The site on enterobactin synthase component D posed a problem of mixed chemistry. Acidic side chains (D128, E130, E172) and basic ones (R63, K176) shared the target's surface with aliphatic and aromatic groups (L137, I140, Y175, F188). A binder had to cover the nonpolar parts without stripping water from charges it could not pair.

Target sequence: MFVFTKKLPDGKFMRSHKTGHLIRQPSIGVCEVAFQTSNYRDELFTEHSIPFPEKLFAAVVKRRCEYLCGRLAAQTLLNERQIYAQVAQSAEGAPIWPEGWLGSISHTERCAIAVIAPQNKVYLLGIDIENFNPEALEEIAETIVQESERKRLRESEIDYNTALHIAFSAKESLYKALYPQVRKVFGFDSAIITDINTRNQTFCIQLTYALTPALAAGFQRTGYYQLDTDKVITVIY

Starting nanobody: DVQLVESGGGLVQPGGSLRLSCAASESLSSDDKLAWYRQGPGEQRELVAVILEYGRTNYADSVKGRFTISRDNAKNMVYLLMSNLRPEDTAVYYCNRFGKKPWGQGTQVTVSS

Computed backbone of the complex, before any changes:
Amino acid sequence: MFVFTKKLPDGKFMRSHKTGHLIRQPSIGVCEVAFQTSNYRDELFTEHSIPFPEKLFAAVVKRRCEYLCGRLAAQTLLNERQIYAQVAQSAEGAPIWPEGWLGSISHTERCAIAVIAPQNKVYLLGIDIENFNPEALEEIAETIVQESERKRLRESEIDYNTALHIAFSAKESLYKALYPQVRKVFGFDSAIITDINTRNQTFCIQLTYALTPALAAGFQRTGYYQLDTDKVITVIY
Amino acid sequence: DVQLVESGGGLVQPGGSLRLSCAASESLSSDDKLAWYRQGPGEQRELVAVILEYGRTNYADSVKGRFTISRDNAKNMVYLLMSNLRPEDTAVYYCNRFGKKPWGQGTQVTVSS
């Protein structure tokens, strides 16, 4: 899915720091930061020139690490393009990107990933990273996927639980990609996974009802997934 | 440490309202996936409502339109506002991170005339 072309300095906290782009859309830059929470220090914010937001003063180390590394991933991509503006945060928690740019951030407790693209080349962009949690997703499968959707996932070439993780992550990526246009909450029932292709690691996702006049029922996108040992990554553009 | 403590349960008449609260021991963020579940007598625990990134919410069909999940990250609180309560809403209600263990003690809601 990604090609990483540059490896940046690592250390005890930041175990990996690399940038590249999406193979199928090179205008979309990607940065991945792997980090070790046990080696966190508050000074890392200053060392990387990332503002320490006041609301994190009371946050546990885990939350500080996740915020720091998500913003570091985004900042690295912007700095490569000589953009030194900060990535702000909306009241809803969404990142606010510099004018002319789209982006998306996602993280686990050990990894943060960011993508950016110029608005004149990419019109929507969402990324999601999820740890595999088979028990959790099975418990809530009925709220994530419709009955016909579940049948399709069971009939796919991929193990059902793995396919359910792809579907969940894909719907999260779609939500992040469309939220800037929609600007209202919409649920999992707004979209269905219509196909998962194991040959090229793609999925098709389609709206079941209109979210805006421009995002009508039947609007669809091809997204891309990557399966690692303990996680799934999805991207929609 | 991921300790979530439920409160606000009680006895209420059919058609009444109740607000459940869930206090988190650690900072909540917009990235947290949080949910309310319930378990009636002799039943399996079922999802009631979920709140996800960017305020995304979803509800079980049995409660849609009657229940509202929300959160206040500044107060480390998650809420479930329950309206137009029915006897079949009688259950122990649990708040948890999406699919995480262990479960708390829960808070009992009893809807009875």

Residues were numbered sequentially along each chain, not by an antibody convention, and every substitution was in the binder. All structures and outcomes were computed predictions, judged at the interface and never measured.

## Variant 1: L52Y, R56S, F98W

In the starting design, the first lead, binder L52 rested on target F188, and F98 on target L137, I140 and F168. Binder R56 paired with target E172, lay against Y175 and F188, and hydrogen-bonded to the target backbone.

By the model's reckoning, the variant was a far weaker binder. No reliable pose emerged, so the loss could not be assigned to any one substitution.

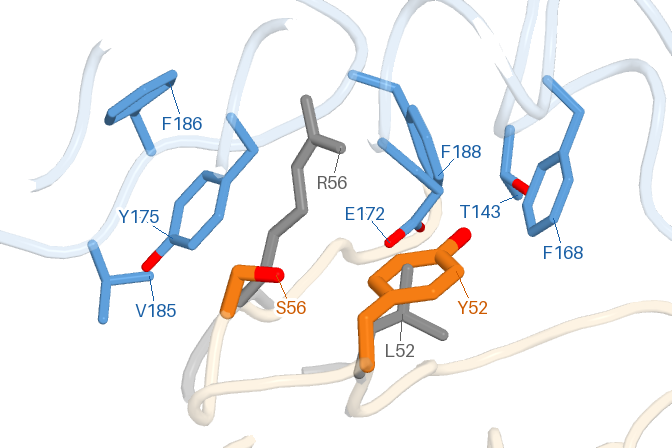
R56S and L52Y are shown with old side chains in gray, new ones in orange and target residues, including E172, Y175 and F188, in blue. Here and below, any dashes link polar atoms that lie close in one sampled model; the text follows the consensus of the predictions, so the two can differ.

## Variant 2: D32E, K33T, L52R

Binder D32 and K33 formed salt bridges with target R63 and E130, respectively. K33 also touched target F168, and L52 met target F188.

The variant was predicted to be strongly affinity-lowering, and its placement was uncertain. Removing a paired charge and replacing a nonpolar contact with arginine were both plausible costs.

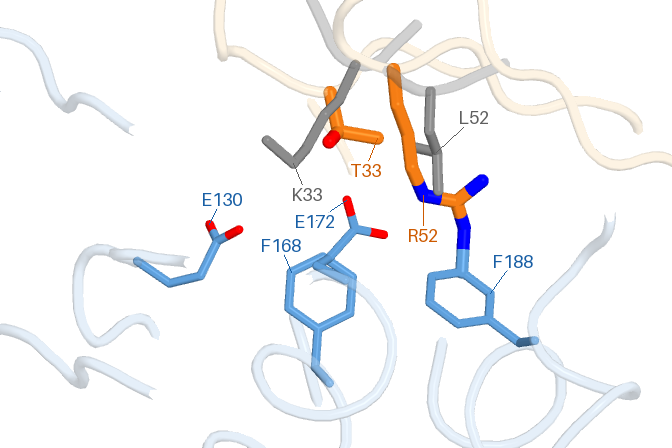
L52R and K33T are shown with target E130, F168, E172 and F188.

## Variant 3: Y54D

Binder Y54, in CDR2, nestled among target G93, A94, P95, Y175, K176 and Y179, and its backbone hydrogen-bonded to Y175.

The change seemed to hurt predicted binding badly, leaving no trustworthy pose. This lone substitution showed that position 54 mattered. A short, charged aspartate probably could not replace the broad surface of a ring.

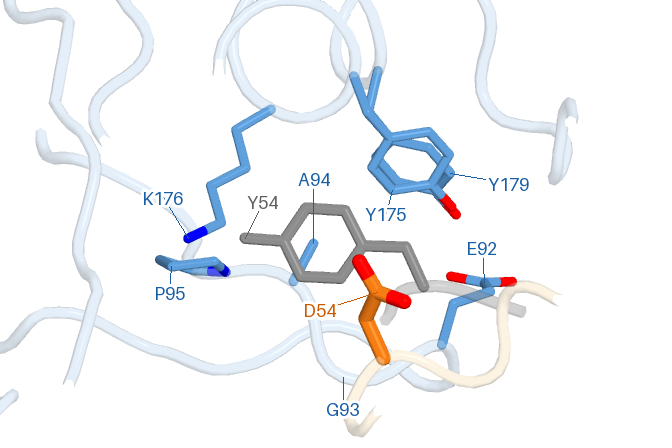
Y54D is shown with target G93, A94, P95, Y175, K176 and Y179.

## Variant 4: K101D

Binder K101, in CDR3, formed a salt bridge with target E135.

Carrying K101D, the binder was expected to attach less firmly. The aspartate found no lasting partner, and binder R56 lost its hydrogen bond to the backbone of target G187. A negative charge near a glutamate may have been unfavorable.

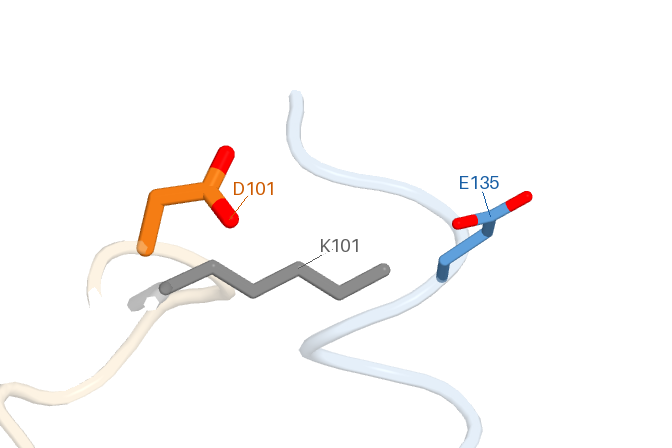
K101D is shown with target E135.

## Variant 5: G99L

Binder G99, in CDR3, only grazed target N133 and A136.

The model rated the variant a stronger binder, and it became the current lead. L99 lay against target A136, L137 and I140, and its backbone hydrogen-bonded to N133. Leucine probably covered a nonpolar helical surface that glycine had left bare. CDR1 contacts also shifted, with binder D31 leaving target H107 for R63.

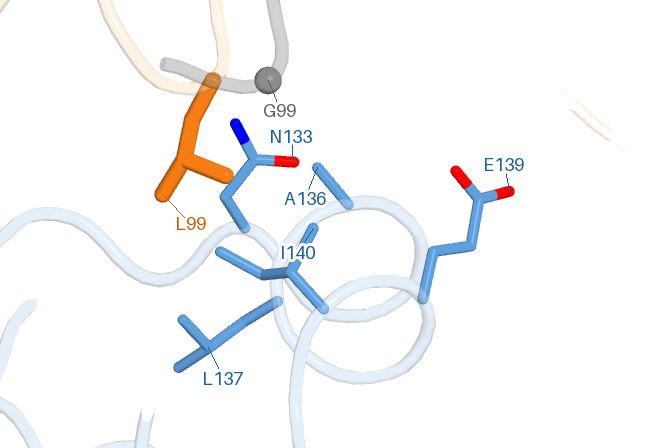
G99L is shown with target N133, A136, L137 and I140.

## Variant 6: S27L, D31Y, Y54A

In the current lead, binder S27 touched target A58 and A59, D31 paired with target R63, and Y54 sat between target P95, Y175 and their neighbors.

The prediction marked this variant as sharply affinity-lowering, with no dependable pose. Losing the ring at 54 was a likely contributor, given Y54D, although the CDR1 substitutions could have added to the damage.

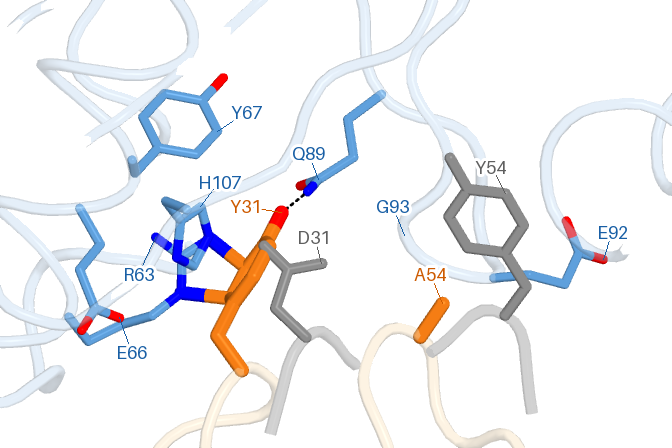
Y54A and D31Y are shown with target R63, E92, G93 and H107.

## Variant 7: E26W, S27L, Y54R

Binder E26 touched target V60, S27 touched target A58 and A59, and Y54 occupied its pocket by target Y175.

Together the changes seemed to hurt greatly in the model. W26 kept V60 and L27 kept only A58, so their bulk reached no new partners. R54 touched target E92, A94 and Y179 but lacked the ring's contacts with G93, P95, Y175 and K176. Length apparently could not stand in for aromatic shape, though this substitution was not isolated.

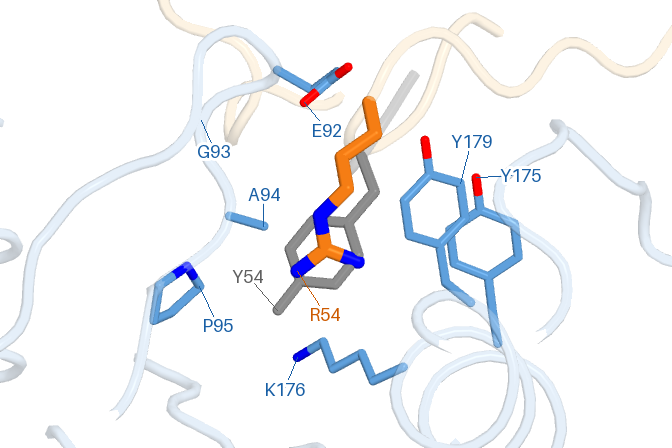
Y54R is shown with target E92, A94, P95, Y175 and Y179.

## Variant 8: S30F

Binder S30, in CDR1, only skimmed target Q89, E92 and G93.

With S30F, the binder was predicted to attach about as firmly, and the current lead stayed. F30 leaned on target A91, E92 and G93, while binder D31 traded close contact with target R63 for H107. Any gain from the ring may have been offset by disturbing its neighbor.

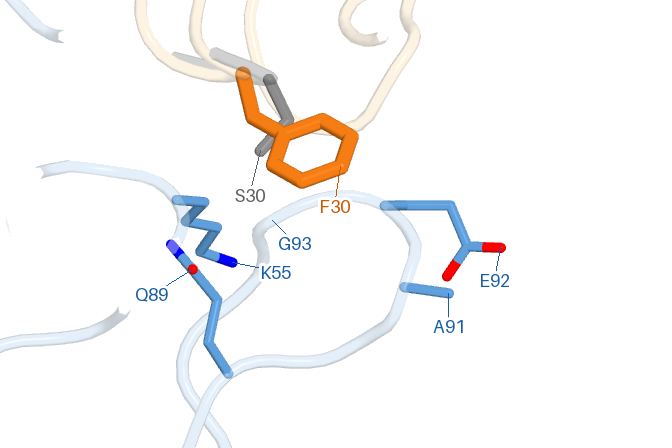
S30F is shown with target Q89, A91, E92 and G93.

## Variant 9: S29G, R56G, F98L

Binder S29 hydrogen-bonded to target R63, and F98 rested on target I140 and F168. Binder R56 engaged target E172, Y175, F188 and the backbone of K171 and F186.

By the model's estimate, this was a much weaker binder. L98 retained both partners, but G29 hardly reached R63, and G56 offered only a backbone hydrogen bond to Y175. The glycines were the likelier culprits, since they removed side-chain contacts and could have loosened the loops.

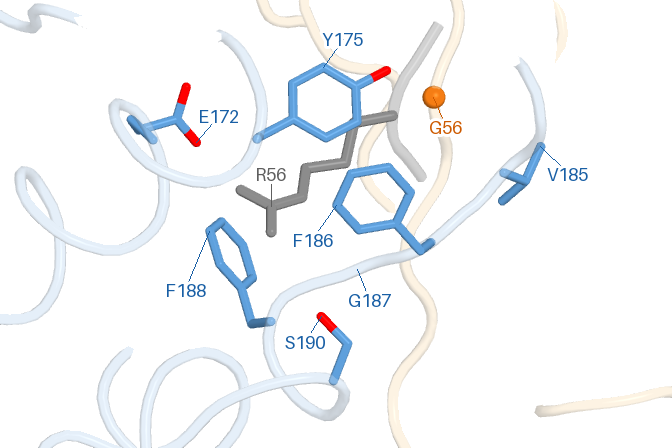
R56G is shown with target E172, Y175, F186 and F188.

## Variant 10: D31R

Binder D31 lay against target R63 and formed a salt bridge with it.

The variant was annotated as affinity-lowering in the prediction. R31 touched target H107 and came close to target R71, while binder Y54 lost its hold on target Y175. Trading an ion pair for like-charge repulsion probably unsettled the interface.

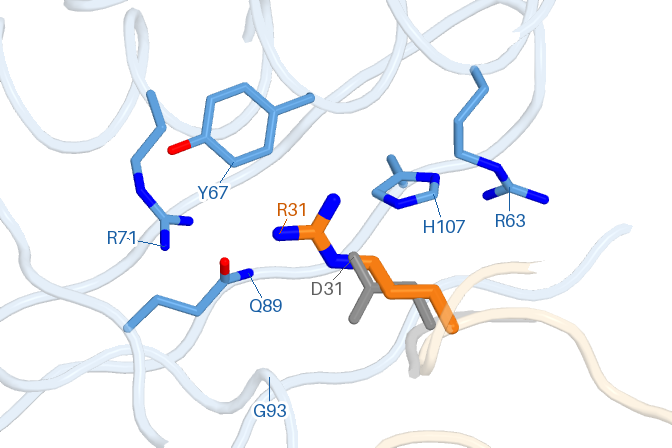
D31R is shown with target R63, R71 and H107.

## Variant 11: Y54W, R56Q, K101R

Binder Y54 filled its pocket, and R56 held target E172, Y175, F188 and nearby backbone. K101 had no persistent partner in the current lead.

The combination seemed to help predicted binding and became the current lead. W54 kept all the tyrosine's contacts. Q56 hydrogen-bonded to E172 and stayed against Y175, while R101 remained unpaired. The larger indole may have filled the pocket better, but no substitution could be credited alone. The arginine at 56 was evidently replaceable in this setting.

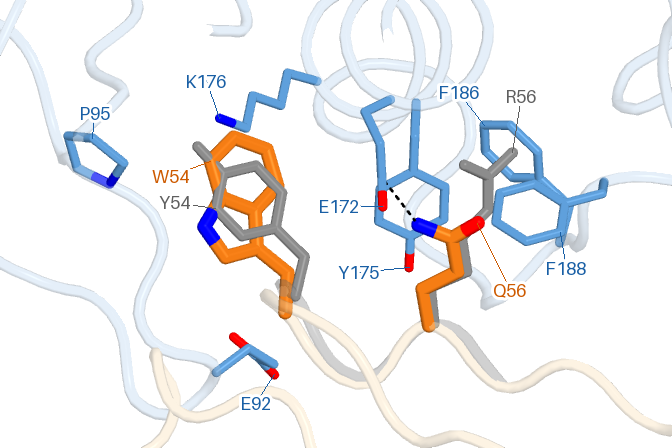
Y54W and R56Q are shown with target P95, E172, Y175, K176 and F188.

## Variant 12: S30F

S30F was now tried on the current lead containing W54, where binder S30 still just brushed target Q89, E92 and G93.

Carrying it, the binder was modelled as attaching less firmly. F30 touched only G93, which binder W54 no longer contacted, and binder D32 replaced D31 in the salt bridge with target R63. The phenylalanine may have competed with tryptophan for space, a cost not apparent with the smaller tyrosine.

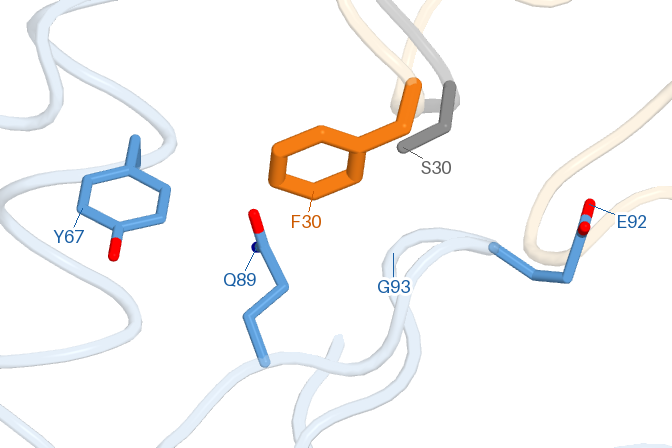
S30F is shown with target Y67, Q89, E92 and G93.

## Variant 13: K33R

Binder K33 formed a salt bridge with target E130.

The model judged the variant about as good a binder as the current lead, which was retained. R33 bridged target D128, E130 and E172, but binder E53 lost its salt bridge with target K176. The gains and losses may have cancelled, especially as burying charges carries a desolvation cost.

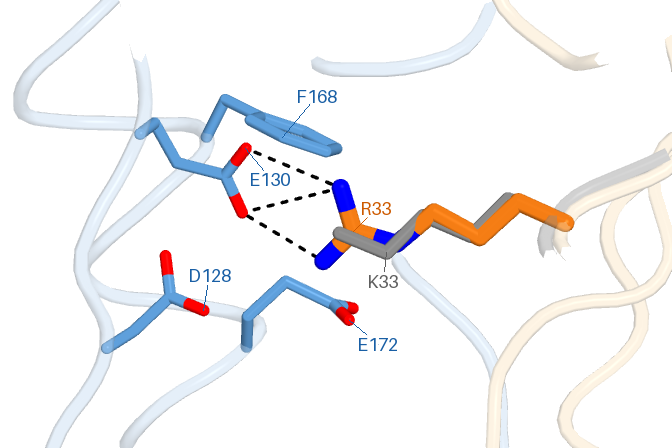
K33R is shown with target D128, E130 and E172.

## Variant 14: D32N

Binder D32 no longer made any consistent contact with the target.

The variant was computed to be affinity-lowering. N32 had no steady partner either, so the contacts did not explain the result.

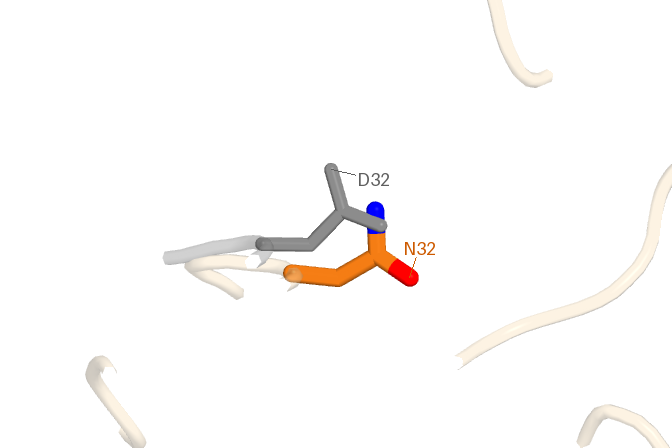
D32N is shown with no target residue near enough to be drawn.

## Variant 15: D31S

Binder D31 still lay against target R63 as its salt-bridge partner.

The change seemed to do essentially nothing to predicted binding and was not kept. S31 hydrogen-bonded to R63, suggesting that a small polar partner could serve without a negative charge.

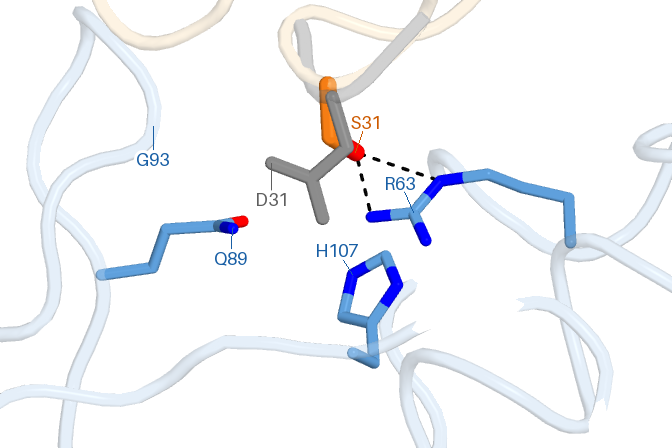
D31S is shown with target R63, Q89, G93 and H107.

## The final design

The best design was variant 11, carrying Y54W, R56Q, G99L and K101R. It was predicted to bind far better than the starting nanobody, with a confidently modelled interface.

Final sequence: DVQLVESGGGLVQPGGSLRLSCAASESLSSDDKLAWYRQGPGEQRELVAVILEWGQTNYADSVKGRFTISRDNAKNMVYLLMSNLRPEDTAVYYCNRFLKRPWGQGTQVTVSS

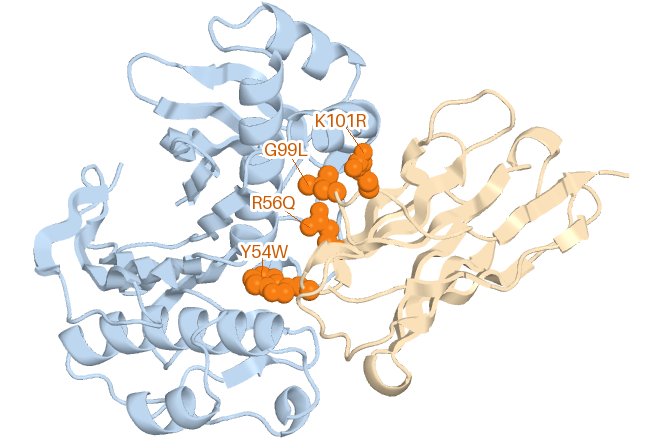
The whole final complex is shown with the target in pale blue, the binder in pale orange and the side chains that differ from the start as orange spheres.

## What the predictions favored

The predictions favored a large aromatic side chain at binder position 54, between target P95, Y175 and their neighbors, and leucine at 99 against target A136, L137 and I140. Binder F98 and L47 extended the nonpolar contact around I140, and L52 covered target F188, though none was tested alone.

Among the polar binder positions, the preferred designs had glutamine or arginine at 56 to reach target E172, lysine or arginine at 33 for target E130, and aspartate or serine at 31 for target R63. Aspartate at 32 was favored over asparagine for unclear reasons.

The predictions argued against aspartate at 54 or 101, arginine at 31, and phenylalanine at 30 alongside W54. Alanine or arginine at 54, very small residues at 56 and replacements of L52 also warranted caution, although they appeared only in combinations.